# Side-chain changes in a minibinder against a bacterial DUF615 protein

The target is a bacterial DUF615 domain-containing protein, or possibly one domain of it. Its binding site is mostly helical and mixes leucines with charged and polar residues.

Target sequence: MSRSGEADQESGSGEETAPLSRTQMRREAQRVQQLVLDLIALPSSGLDALGLDPSVREAIHLCQGLKLRAQARQKRLIAQLLRAEDYEAILRTIKNEGSGLLDGTTRERENELWRSRLIDEGDSALQEFVQLYPQADRQQIRTFVRSARREPRDKKSLRAQRELLRVIRAVRSK

Starting binder, 73 residues: SERLERRARALGETIAGGEEYAEFFVVLLRRFPFEEAERRLRRQIELLRRIGDREYAEGLRRILEAARRLRAQ

The two are predicted to dock like this:
Amino acid sequence: MSRSGEADQESGSGEETAPLSRTQMRREAQRVQQLVLDLIALPSSGLDALGLDPSVREAIHLCQGLKLRAQARQKRLIAQLLRAEDYEAILRTIKNEGSGLLDGTTRERENELWRSRLIDEGDSALQEFVQLYPQADRQQIRTFVRSARREPRDKKSLRAQRELLRVIRAVRSK
Amino acid sequence: SERLERRARALGETIAGGEEYAEFFVVLLRRFPFEEAERRLRRQIELLRRIGDREYAEGLRRILEAARRLRAQ
Repeated sequence: MSRSGEADQESGSGEETAPLSRTQMRREAQRVQQLVLDLIALPSSGLDALGLDPSVREAIHLCQGLKLRAQARQKRLIAQLLRAEDYEAILRTIKNEGSGLLDGTTRERENELWRSRLIDEGDSALQEFVQLYPQADRQQIRTFVRSARREPRDKKSLRAQRELLRVIRAVRSK
Repeated sequence: SERLERRARALGETIAGGEEYAEFFVVLLRRFPFEEAERRLRRQIELLRRIGDREYAEGLRRILEAARRLRAQ
């Protein structure tokens, strides 16, 4: 796995592995949050196909009918339940279903996660992205990231964010 | 169940953060008969206690108790 030689797995108990860095903790939280959004977007048949823990599945079903603050709080509950479980196994099950169970939703949410990471983490995320997708135009992406950062609420920044997502989507569709 | 929904919302307005507690139970009451909604709410309360979110669990418990009293009338 990508954890070879990493300090975050050295400890064994209460004095176990070194704590995750703030960047690593934020990245994990983003991954879990994305999984929550993907699960909430599934119809009941898709959720049933995943073989989720019944308590997690029920929490997701209830979340689908909530709004505003109640939904936000329910999303946090689901995230905490997923962190207490091996959510990587849930992700593997989704991929192993293989038939596109979350195909459009998962791919698009991953694209959005990459966009968020590129904007939030900058060059470190860009380096990782280009290593995974050598066909990506590093300078084009860097330009969109800079525009997206300057005025996050401005219409030009929103356009840059949409263009960045489009580039990510195109690069990853191969 | 409309009467119970209105009471749940009213109680939610008097509890700090209570709007979200009431909304959770209202969603249950729209989907299920009261007895089933109560069972599901109790499971939610237990999950919240297990993960240490005692404030939300207590808010939901208070909503449930108010609804039970109203139904008993």

All structures and binding effects here are computed, not measured, and may be mistaken. Each design is compared with the parent sequence, the best one up to that point.

## 1. E20R

Per the model, E20R probably lowers affinity sharply. In the parent sequence, Glu20 of binder helix 2 lies against target Arg69, Ala70 and Arg73 and forms salt bridges with both arginines. The variant has no reliable pose, plausibly because a positive side chain turns that attraction into repulsion.

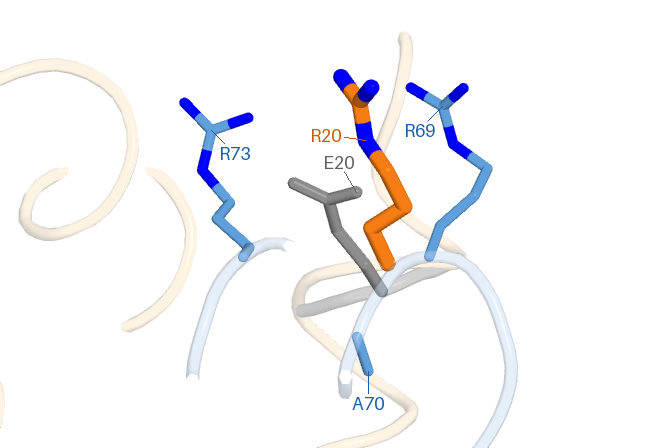
E20R overlaid on the parent pose near target Arg69, Ala70 and Arg73, with the old side chain gray, the new one orange and target residues blue. In every panel, a dashed line is a polar contact in that particular model; only those that persist from model to model count as bonds in the text.

## 2. E23F

For predicted binding, E23F is strongly detrimental. Binder Glu23, also in helix 2, only grazes target Gly65, Leu66, Lys67 and Ala70, yet with phenylalanine the complex cannot be placed with confidence. The ring may be too bulky here, or the negative charge near Lys67 may be missed.

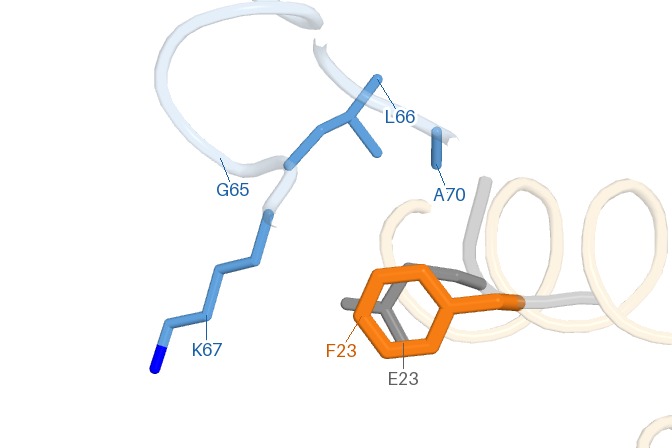
E23F with target Gly65, Leu66, Lys67 and Ala70.

## 3. L28V

Modelling L28V suggests essentially unchanged binding. Leu28 in binder helix 2 rests against target Leu62, which the shorter valine only just reaches. Elsewhere, binder Arg31 gains a hydrogen bond to target His61, while binder Glu20 loses its packing against target Arg73. A smaller hydrophobic residue seems tolerable, and the parent sequence stays.

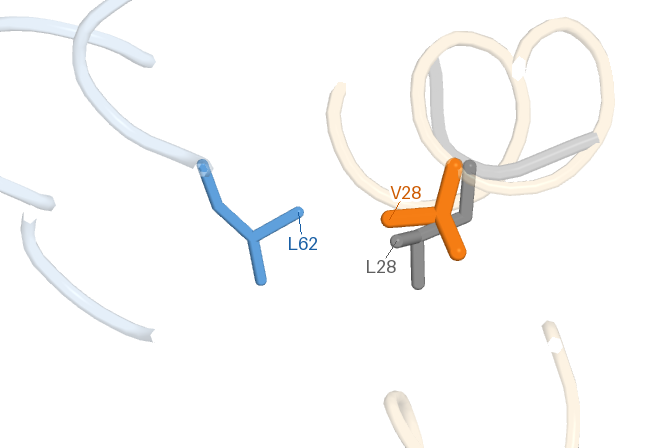
L28V near target Leu62, with the parent binder overlaid on the new pose.

## 4. Q44S

The Q44S variant loses much of its predicted affinity. Gln44 in binder helix 3 hydrogen-bonds to target Gln74, and with serine no dependable pose emerges. Serine is also polar, but probably too short to span the gap.

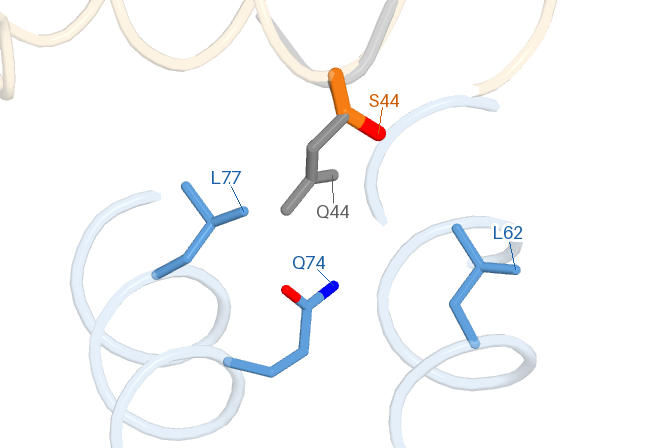
Q44S overlaid on the parent pose near target Leu62, Gln74 and Leu77.

## 5. E55D

Carrying E55D, the binder is predicted to interact about as strongly as the parent sequence. Glu55 in binder helix 4 brushes target Arg73, whereas aspartate keeps the charge but makes no consistent contact. That marginal contact appears dispensable, and the change is not retained.

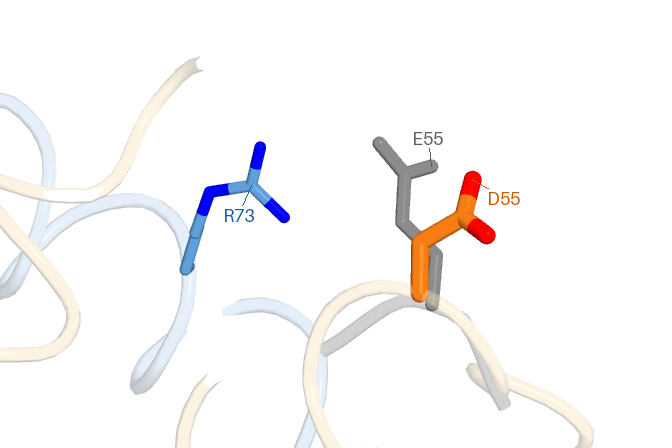
E55D with target Arg73.

## 6. R31T

The R31T variant's predicted engagement with the target fades. Arg31 in binder helix 2 hydrogen-bonds to the backbone of target His61, and the threonine variant has no well-defined pose. A short, branched residue may lack the reach this position needs, and it is also less suited to a helix.

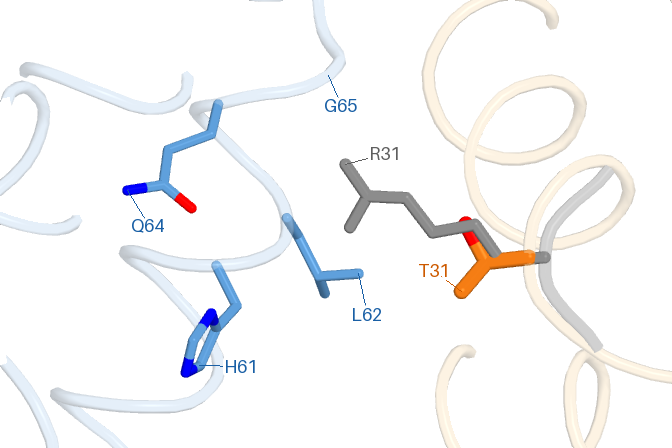
R31T overlaid on the parent pose near target His61, Leu62, Gln64 and Gly65.

## 7. Y56E

According to the model, Y56E probably weakens binding greatly. Tyr56 in binder helix 4 lies against target Arg73. Glutamate could in principle pair with that arginine, but the resulting pose is uncertain. The broad aromatic surface seems to supply something that an opposite charge cannot.

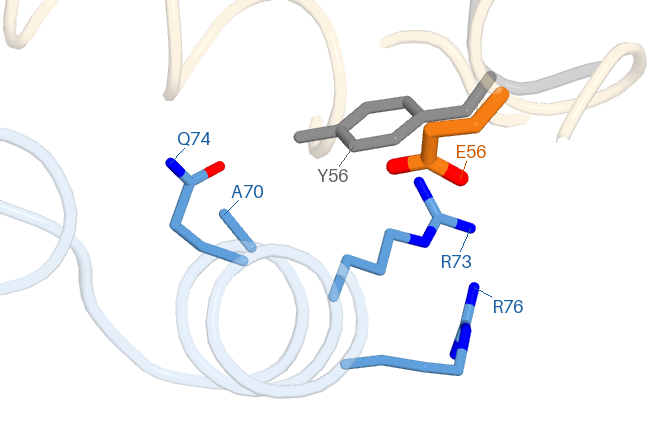
Y56E with target Ala70, Arg73, Gln74 and Arg76.

## 8. L48A

For predicted binding, L48A is strongly beneficial. Leu48 in binder helix 3 presses against target Leu77, which alanine only skims. However, binder Tyr56 now contacts Leu77 and hydrogen-bonds to target Gln74, and binder Gln44 gains packing against target Leu62. The salt bridge from binder Glu20 to target Arg73 is lost in this model.

Removing bulk likely lets the neighboring side chains settle closer to the target. L48A is carried forward into the parent sequence.

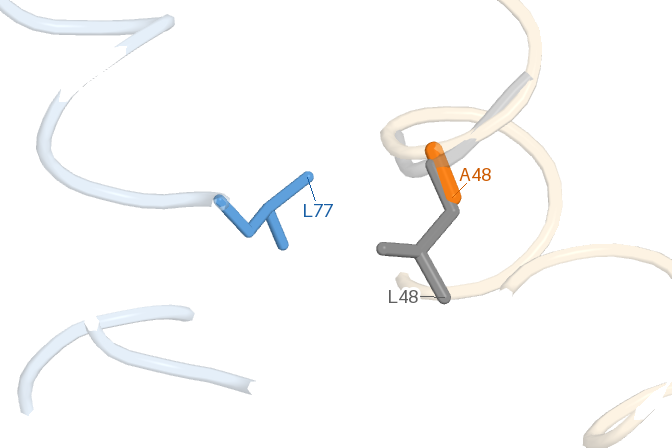
L48A near target Leu77, with the parent binder overlaid on the new pose.

## 9. I51V

Modelling I51V suggests better binding. Ile51 in binder helix 3 contacts target Leu77, Gln80 and Leu81, and valine keeps only the latter two. The contacts alone do not explain the gain, though a smaller hydrophobic side chain may fit more easily. I51V joins L48A in the parent sequence.

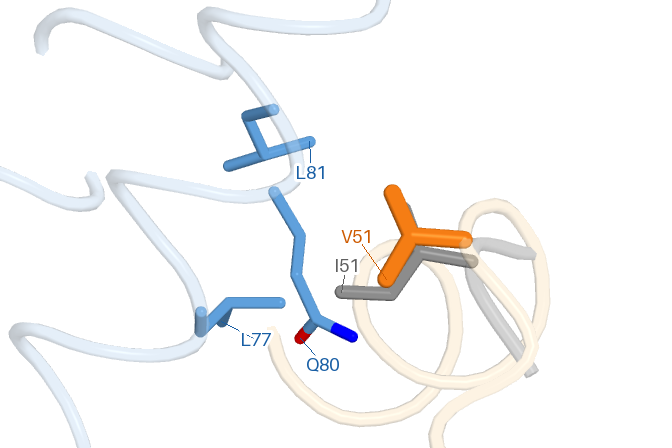
I51V with target Leu77, Gln80 and Leu81.

## 10. R50H

The R50H variant roughly keeps its predicted affinity. Arg50 in binder helix 3 only grazes target Ser55, and histidine makes no lasting contact. Binder Gln44 also loses its packing against target Ala59. Position 50 appears peripheral, and the change is not adopted.

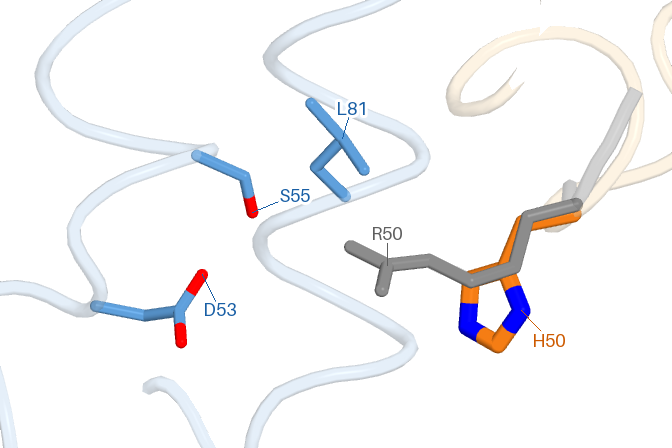
R50H with target Asp53, Ser55 and Leu81.

## 11. E19S

With E19S, the modelled interaction about matches that of the parent sequence. Glu19 in binder helix 2 has no stable contact with the target, and serine just brushes target Arg69. This negative charge seems to contribute little, despite lying next to Glu20. The parent sequence stays.

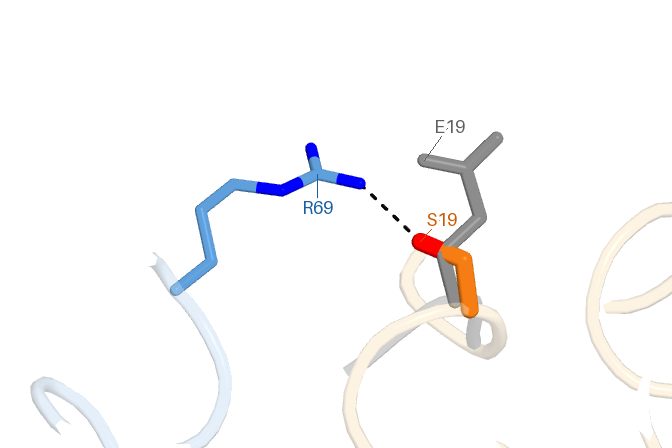
E19S with target Arg69.

## 12. L28Y

The L28Y variant's engagement is expected to weaken. Like the leucine, tyrosine contacts target Leu62, and it adds packing and a hydrogen bond with target Glu58. Binder Phe24 and Val27 also gain contacts with target Ala70 and Leu62, respectively.

These additions do not account for the decline. Since valine is tolerated here, the large, polar-tipped ring may crowd the site or disturb the salt bridges that Glu58 makes with the binder.

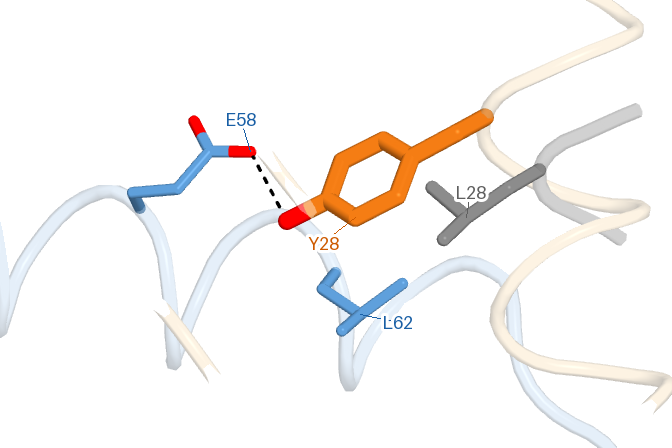
L28Y with target Glu58 and Leu62.

## 13. R31K

Per the model, R31K probably leaves affinity much as it is. In the current parent sequence, binder Arg31 only skims target His61 and Leu62, and lysine similarly skims target Gly65. Together with R31T, tested in an earlier parent, this suggests that length or positive charge matters more than a particular hydrogen bond. Arginine is retained.

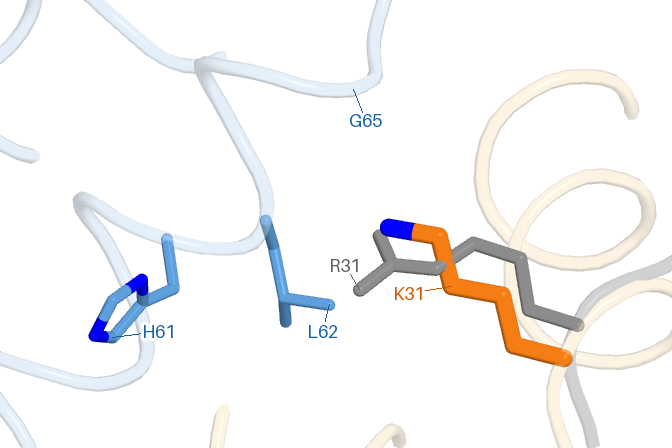
R31K with target His61, Leu62 and Gly65.

## 14. Y21E

For predicted binding, Y21E is detrimental. Tyr21 in binder helix 2 lightly contacts target Arg73, while glutamate finds no steady partner. Binder Phe24 loses its packing with target Gln74, and binder Gln44 with target Ala59 and Leu62. Binder Val51 gains contact with target Leu77, but binder Arg30 comes close to the like-charged target Lys67. The tyrosine may act indirectly, supporting neighbors that form the interface.

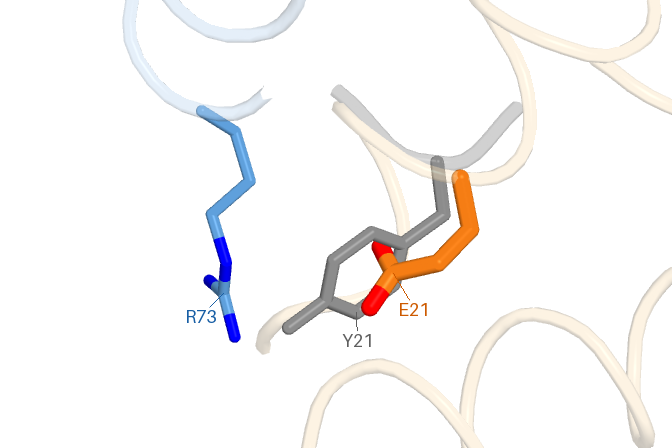
Y21E with target Arg73.

## 15. V51F

Modelling V51F suggests poorer binding. Phenylalanine contacts target Gln80 and Leu81 as valine does, but the rest of the interface shifts. Binder Leu47 loses contact with target Ser55, and binder Gln44 with target Ala59. Binder Glu23 moves from target Ala70 to Lys67, and binder Glu55 gains a salt bridge with target Arg73. Valine outperforms both isoleucine and phenylalanine, so extra bulk here probably hinders the seating of helix 3.

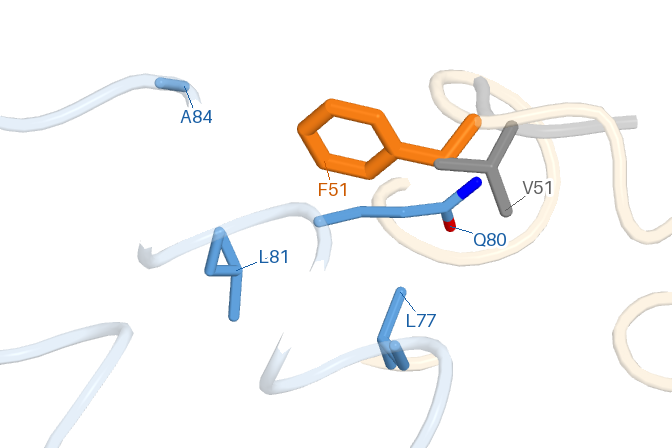
V51F near target Leu77, Gln80, Leu81 and Ala84, with the parent binder overlaid on the new pose.

## What the predictions favor

The best design carries L48A and I51V. It is predicted to bind far better than the starting binder, and its interface is modelled with confidence.

Final sequence: SERLERRARALGETIAGGEEYAEFFVVLLRRFPFEEAERRLRRQIELARRVGDREYAEGLRRILEAARRLRAQ

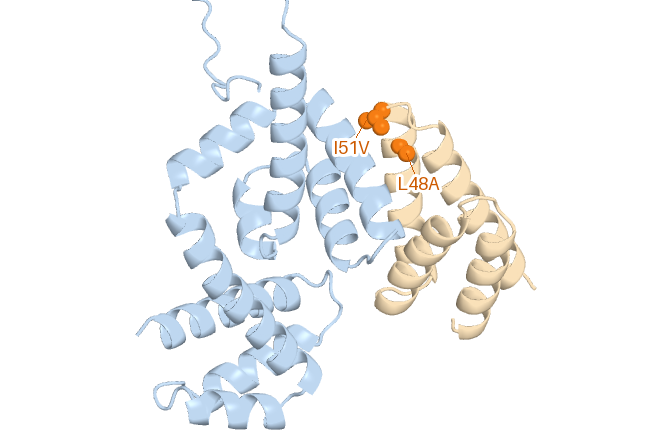
The final complex, with the target pale blue, the binder pale orange and the changed side chains as orange spheres.

The predictions favor an acidic residue at binder position 20, facing target Arg69 and Arg73. They also favor glutamine at 44 and tyrosine at 56, which both hydrogen-bond to target Gln74 in the final model. Near target Leu77, Gln80 and Leu81, small hydrophobic residues do best: alanine at 48 and valine at 51. Position 28 accepts leucine or valine against target Leu62, and position 31 accepts arginine or lysine.

Other contacts appear in the final model but are not tested by substitution. Binder Phe24 and Val27 cover target Leu66, and binder Leu47 meets target Ser55 and Leu81. Binder Arg40 and Arg43 pair with target Glu58, and binder Asp53 with target Arg73.

Binder positions 19, 50 and 55 tolerate the changes tried. The predictions argue against a positive charge at 20, short residues at 31 or 44, aromatic rings at 23, 28 or 51, and glutamate in place of the tyrosines at 21 and 56.